A lone histidine sits on a helix in this binding site, which it shares with leucines, a tyrosine and several acidic residues. The target is an HTH cro/C1-type domain-containing protein from Actinomycetes, possibly just one domain of it, and the binder is a nanobody.

Target sequence: MVLRGRPLDHRGVPKIALTAQWAAAEVGRRARARRELLDLSQEDASYLAGVSTTWWSAFERGMRTRAELPQLLGAAHALGMDSGELLKGLLPDTVREPAQVHQTRPRPRR

Starting nanobody: QVQLVEYGGGSVQAGGYLRLSCVASGSIFDIIRTGWYRQAPGKERELVASIKVMGSTKYADSVKGRFTISRDNAKNTVYLQMNSLKPEDTAVYYCAALVTGGGLSTYWGQGTQVTVSS

All structures here were predicted by computer, and the outcomes were calculated from their interfaces rather than measured. Numbering is sequential along each chain, not an antibody scheme. Mutations were always in the binder, and each variant was built from and compared with the best design so far, the template.

The first variant had D to N at position 30 in CDR1 and T to V at position 100 in CDR3. D30 had hydrogen-bonded to target H77 and T100 to the backbone of target H77 and G80, with both resting against the histidine. According to the prediction, the pair made the binder worse at holding the target. N30 only grazed H77, while V100 lay against H77 and G80. Valine lacks threonine's hydroxyl, so lost hydrogen bonds probably outweighed gains elsewhere, including a salt bridge from binder K52 to target D44.

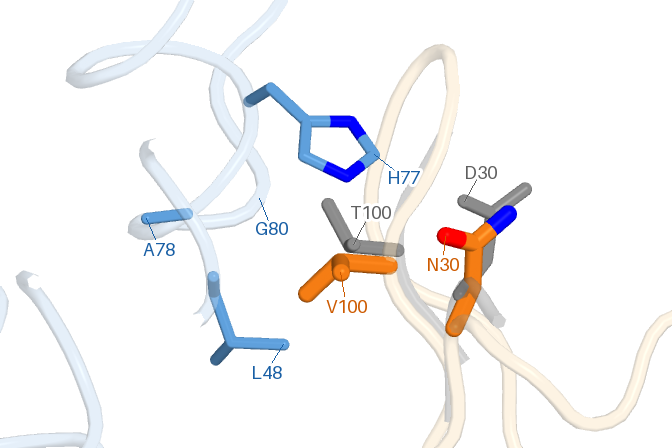
D to N at position 30 and T to V at position 100 near target H77 and G80, with old side chains gray, new ones orange and target residues blue. Each close-up shows one of several predicted models, with close polar atoms joined by dashes; the text goes by what most predictions agree on, which may be fewer bonds.

Next came V to N at position 53 in CDR2 and G to Q at position 103 in CDR3. V53 had nestled against target D44, Y47 and L48, while G103 brushed target G80. With these mutations, the nanobody was predicted to bind far worse. It could not be placed reliably, though a polar amide plausibly suited the tyrosine and leucine surface poorly.

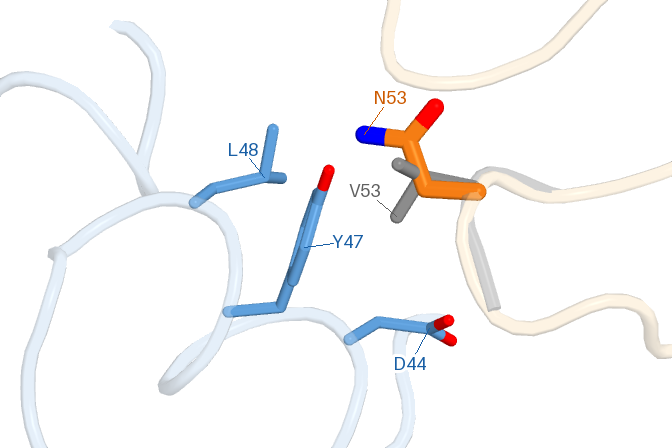
V to N at position 53, overlaid on the template's pose beside target D44, Y47 and L48.

T to H at position 100 and G to Y at position 103 put rings where threonine had bonded to the target backbone and glycine had skimmed target G80. This was expected to weaken the complex greatly. No dependable binding geometry emerged, so crowding is only a guess.

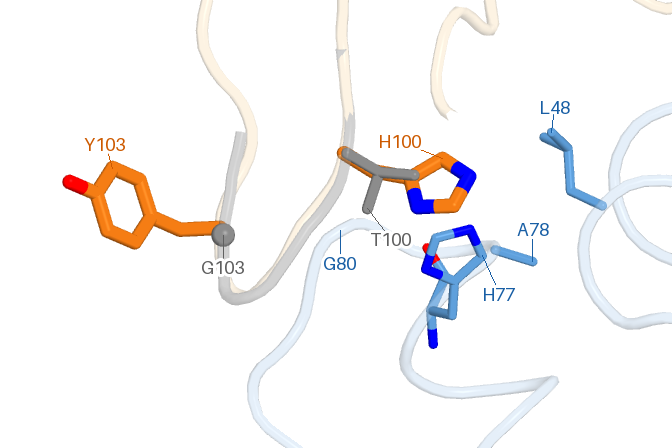
T to H at position 100 and G to Y at position 103, overlaid on the template's pose near target H77 and G80.

D to E at position 30 and R to S at position 33 changed the CDR1 residues bonded to target H77 and the target L38 backbone, respectively. Compared with the template, this variant showed a predicted loss of affinity. E30 still touched H77 without the hydrogen bond, S33 made no lasting contact, and binder K52 lost its bond to the target D39 backbone. Glutamate may have been too long, serine too short, or both.

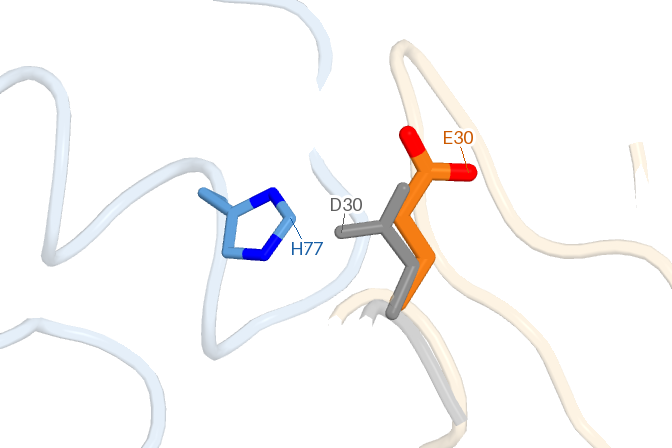
D to E at position 30 beside target H77.

G to R at position 103 and L to S at position 104 altered neighbors facing target G80, which the glycine had grazed and the leucine had leaned on. In modelled binding, the variant was far inferior to the template. Its placement was uncertain, but losing a nonpolar contact while adding a bulky charge could have unsettled CDR3.

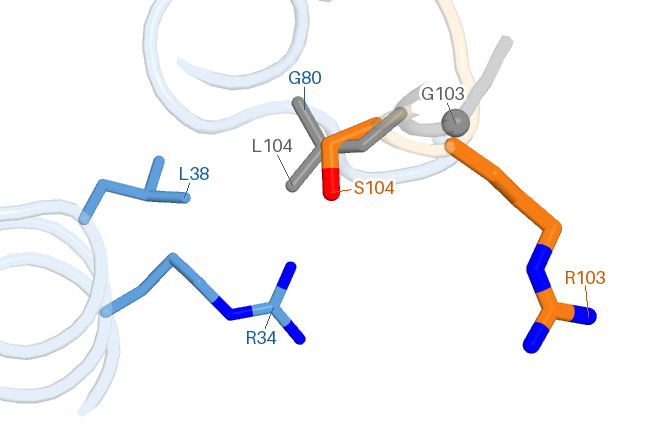
G to R at position 103 and L to S at position 104, with target R34, L38 and G80.

D to N at position 30 was then paired with V to I at position 53. The aspartate had bonded to target H77, and the valine had contacted target D44, Y47 and L48. The prediction gave this variant a poorer hold on the target. I53 kept the same partners, N30 hardly reached H77, and binder K52 switched its salt bridge from target D39 to D44. The missing histidine bond is a reasonable suspect, although isoleucine's extra bulk may have contributed.

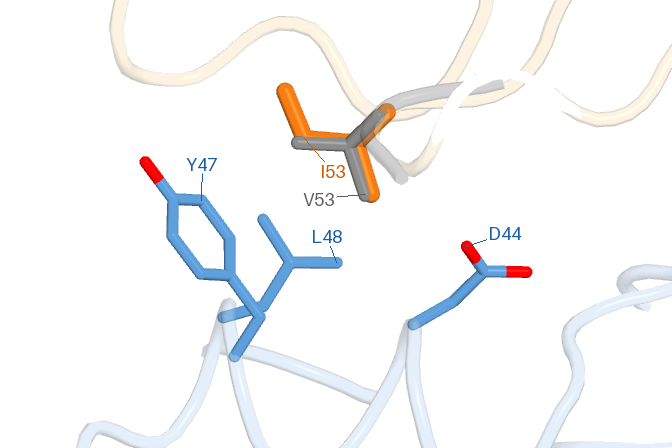
V to I at position 53 against target D44, Y47 and L48.

T to R at position 100 and G to I at position 103 enlarged the threonine bonded to target H77 and G80 and the glycine beside G80. With both made, computed binding was far worse. There was no trustworthy complex to inspect, but the lost hydroxyl and added bulk were possible causes.

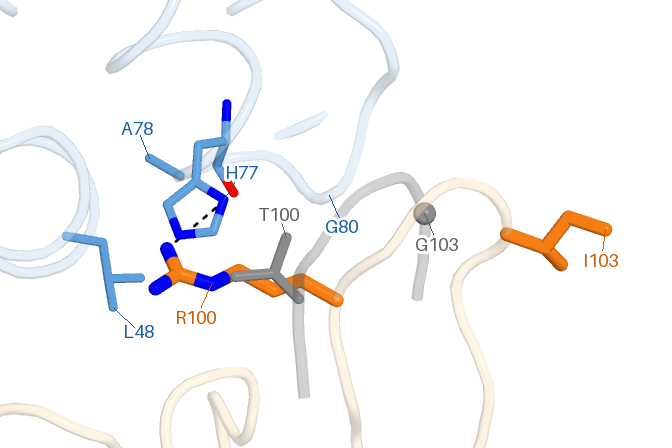
T to R at position 100 and G to I at position 103 near target H77, A78 and G80.

T to E at position 100 and G to R at position 103 replaced those same contacts with oppositely charged side chains. A much weaker complex was expected. Again the binder found no convincing position. Glutamate normally cannot donate a hydrogen bond as threonine does, which may have mattered.

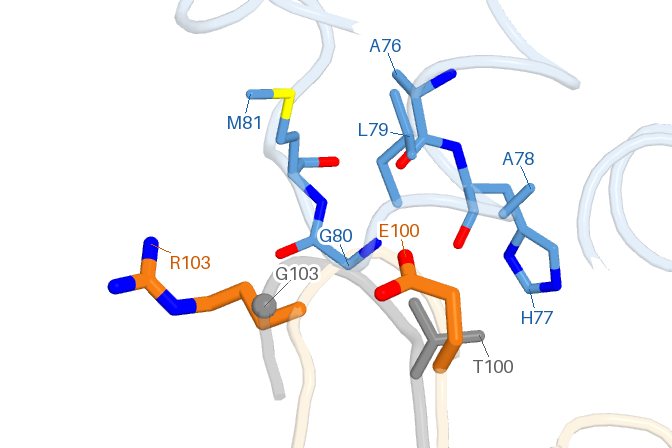
T to E at position 100 and G to R at position 103, overlaid on the template's pose near target H77, G80 and M81.

Another variant combined F to R at position 29 in CDR1 with K to T at position 52 in CDR2. F29 had no consistent contact, whereas K52 had formed a salt bridge with target D39 and a hydrogen bond to its backbone. Relative to the template, predicted affinity rose, and this became the new template. T52 fitted against target L40 and D44 and hydrogen-bonded to D44, while R29 just brushed target L48. Binder D30 lost its packing against target H77, and binder T100 its bond to target G80. Threonine's methyl and hydroxyl probably suited the mixed leucine and aspartate surface, though neither mutation was tested alone.

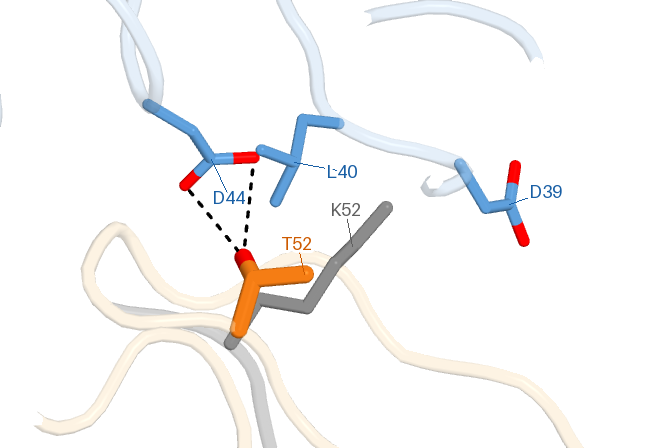
K to T at position 52 among target D39, L40 and D44.

M to K at position 54 and S to R at position 56 added positive charge to CDR2. M54 had lain along target E43, D44 and Y47, its backbone bonded to D44, while S56 had skimmed target S41 and D44. In predicted binding the variant was roughly on par with the template, and it was not kept. K54 preserved methionine's contacts, presumably through its similarly long chain. R56 gained a salt bridge to target D39, with no evident net benefit.

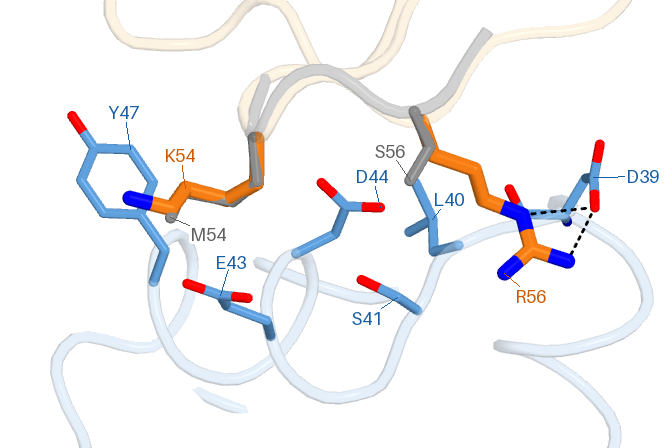
M to K at position 54 and S to R at position 56, with target D39, E43, D44 and Y47.

R to K at position 33 came with S to G at position 56. In this template R33 had bonded to the backbone of target L38 and D39, and S56 had only light contact with target S41 and D44. According to the prediction, the variant held the target better, and both mutations were carried forward. K33 kept the L38 bond and formed a salt bridge with D39, while G56 had no stable contact. The new charge pair is a plausible explanation, but glycine might also have eased the loop's shape.

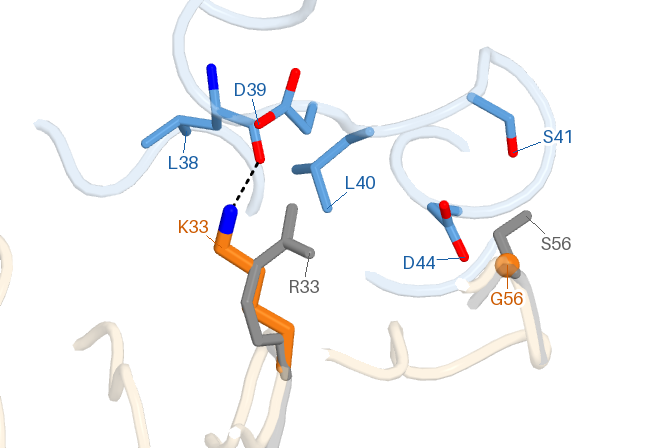
R to K at position 33 and S to G at position 56, with target L38, D39, S41 and D44.

K to R at position 33 and T to V at position 100 followed. The lysine had engaged target L38 and D39, and the threonine target H77 and its backbone. With these mutations, the nanobody was computed to bind worse. R33 retained the L38 bond without the salt bridge, and V100 touched target H77 and G80 without hydrogen bonding. Either polar loss could have been responsible.

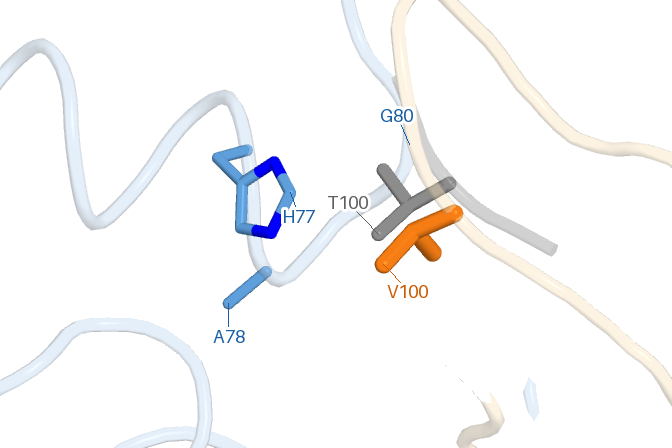
T to V at position 100 beside target H77, A78 and G80.

T to V at position 100 was also tried with L to I at position 104, replacing residues that had bonded to target H77 and rested on target G80, respectively. The pair was expected to weaken the complex. V100 contacted both of those residues, and I104 reached target L38 as well as G80. Broader packing apparently did not make up for the missing hydroxyl.

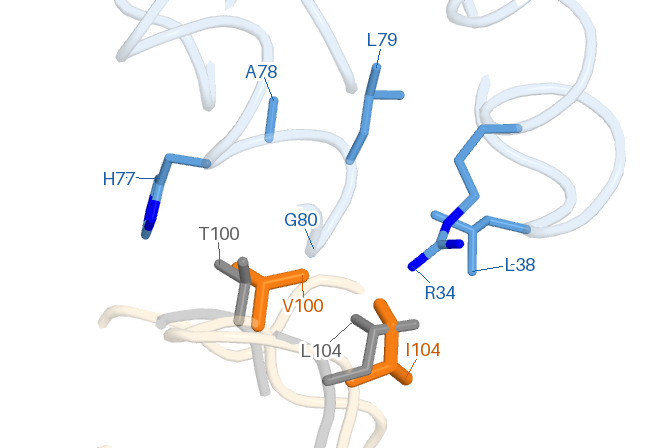
T to V at position 100 and L to I at position 104, with target L38, H77 and G80.

I to K at position 32 in CDR1 accompanied G to R at position 103. I32 had sat against target L40 and L48, and G103 had grazed target G80, M81 and D82. Against the template, the variant showed a large loss of predicted affinity. K32 kept L48 but left L40 and bonded to target H77, which lost its bond to binder D30. R103 scarcely met G80. A charge on the leucine patch was probably costly, though the arginine may have shared the blame.

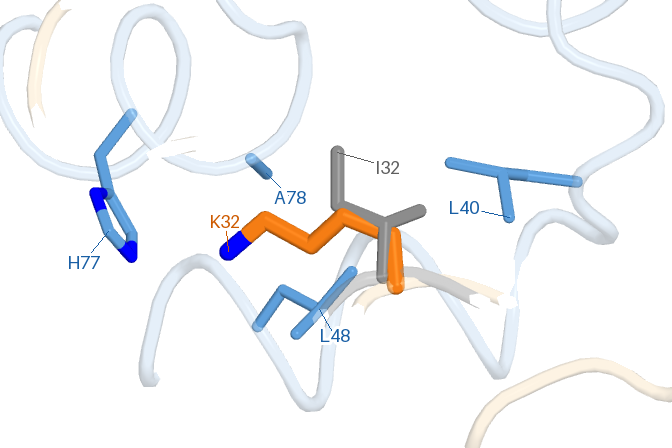
I to K at position 32 among target L40, L48 and H77.

K to H at position 58 and G to H at position 103 replaced a CDR2 lysine salt-bridged to target D39 and the glycine skirting target G80 to D82. Modelled binding was about level with the template, which stayed in place. H58 and H103 only brushed D39 and G80, respectively. Binder K33 also lost its salt bridge and binder D30 its hydrogen bond, but a new backbone-to-backbone bond between binder G102 and target D82 may have compensated.

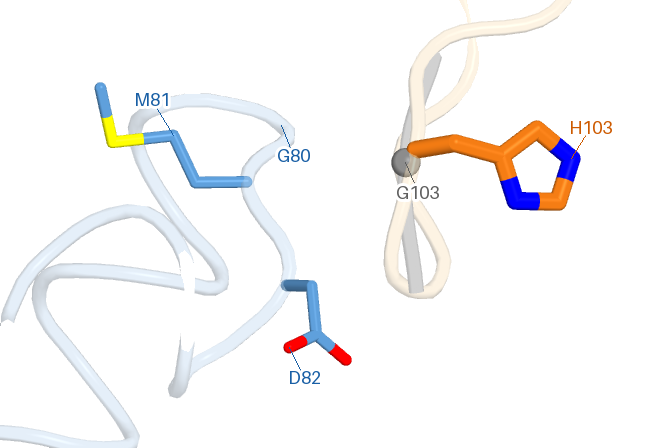
G to H at position 103 beside target G80, M81 and D82.

M to R at position 54 and T to Y at position 100 changed the methionine lying on target D44 and Y47 and the threonine bonded to target H77. The prediction made this binder far worse at holding the target. R54 retained methionine's contacts, whereas Y100 lay against target H77 and G80 with no hydrogen bond. That points tentatively to position 100.

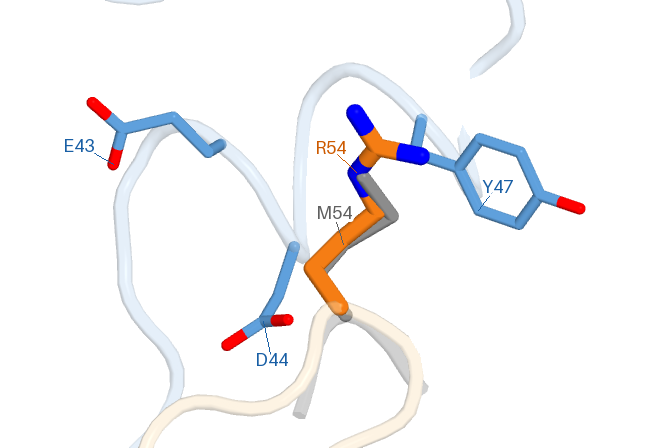
M to R at position 54 beside target E43, D44 and Y47.

T to W at position 52 and V to N at position 53 altered neighbors that had together covered target L40, D44, Y47 and L48. With both in place, binding was predicted to be far worse. No reliable arrangement emerged. Tryptophan may have been too large, and asparagine too polar for valine's place.

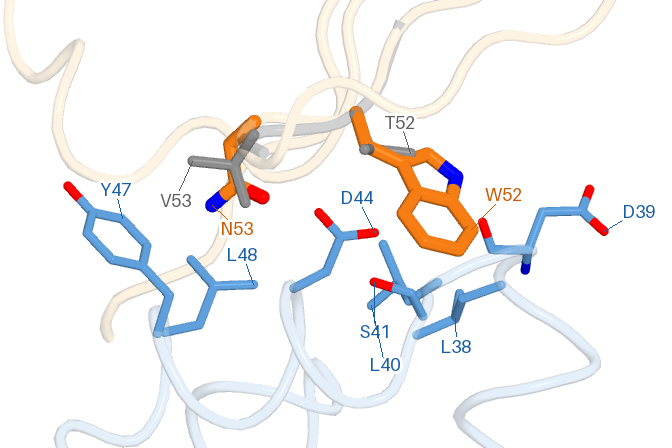
T to W at position 52 and V to N at position 53, overlaid on the template's pose near target L40, D44, Y47 and L48.

T to H at position 100 and G to Q at position 103 replaced the hydroxyl bonded to target H77 and the glycine near target G80 to D82. This was expected to weaken the complex severely. H100 touched H77 without bonding, Q103 found no steady partner, and binder D30 lost its own H77 bond. Losing those polar links likely contributed.

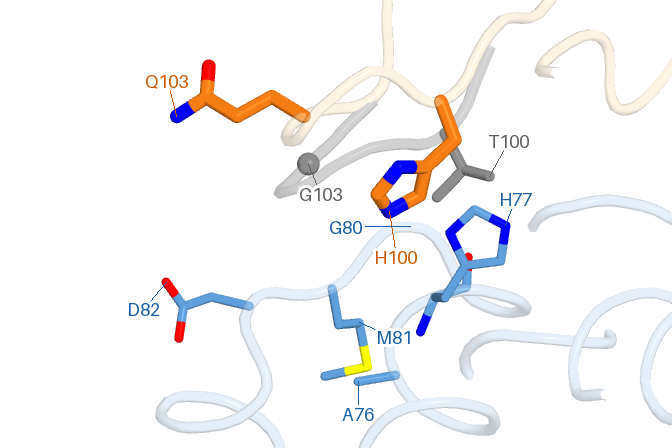
T to H at position 100 and G to Q at position 103, with target H77, G80, M81 and D82.

D to S at position 30 was combined with T to Y at position 52. D30 had bonded to target H77, while T52 had touched target L40 and bonded to target D44. Compared with the template, computed affinity fell. S30 hardly reached H77, and Y52 kept L40 but traded D44 for a bond to target D39. Binder K33 lost its links to target L38 and D39, perhaps displaced by the ring, although binder T100 regained its bond to target G80.

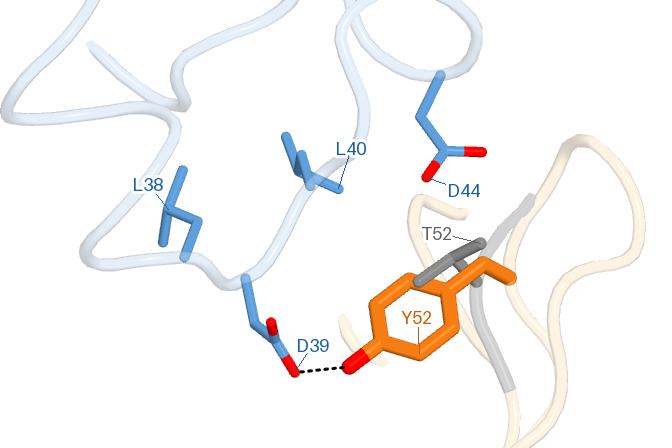
T to Y at position 52 among target L38, D39, L40 and D44.

The best design overall carried F to R at position 29, R to K at position 33, K to T at position 52 and S to G at position 56. It was predicted to bind better than the starting nanobody, with moderate confidence in its interface.

Final sequence: QVQLVEYGGGSVQAGGYLRLSCVASGSIRDIIKTGWYRQAPGKERELVASITVMGGTKYADSVKGRFTISRDNAKNTVYLQMNSLKPEDTAVYYCAALVTGGGLSTYWGQGTQVTVSS

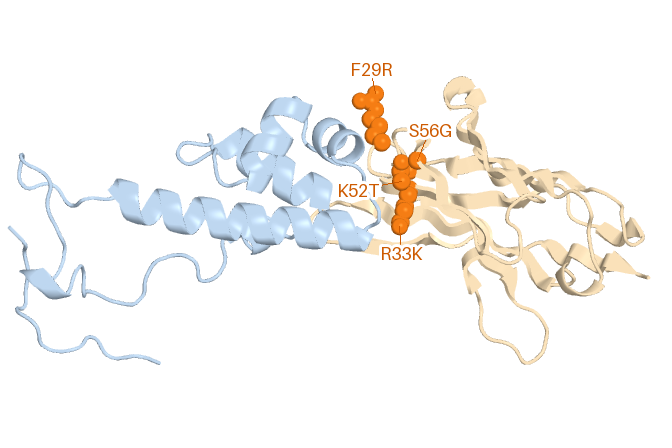
The whole final complex, with the target pale blue, the binder pale orange and side chains that differ from the start as orange spheres.

For this target, the predictions favored nonpolar packing flanked by well-placed polar groups. Binder I32 and V53 covered target L40, Y47 and L48, alongside a long side chain at position 54, where methionine served and lysine appeared tolerable. Target H77 was best met by aspartate at binder position 30 and threonine at 100, with binder L104 resting on target G80. On the acidic side, the favored arrangement had a small hydroxyl-bearing residue at binder position 52 for target D44, and lysines at 33 and 58 for target D39.

The predictions argued against replacing binder D30 or T100, putting polar or charged groups at 32 or 53, and placing large aromatics at 52. Glycine was the safest choice at 103, where only the histidine variant held level. Because mutations always came in pairs, each of these single-position preferences remains an inference.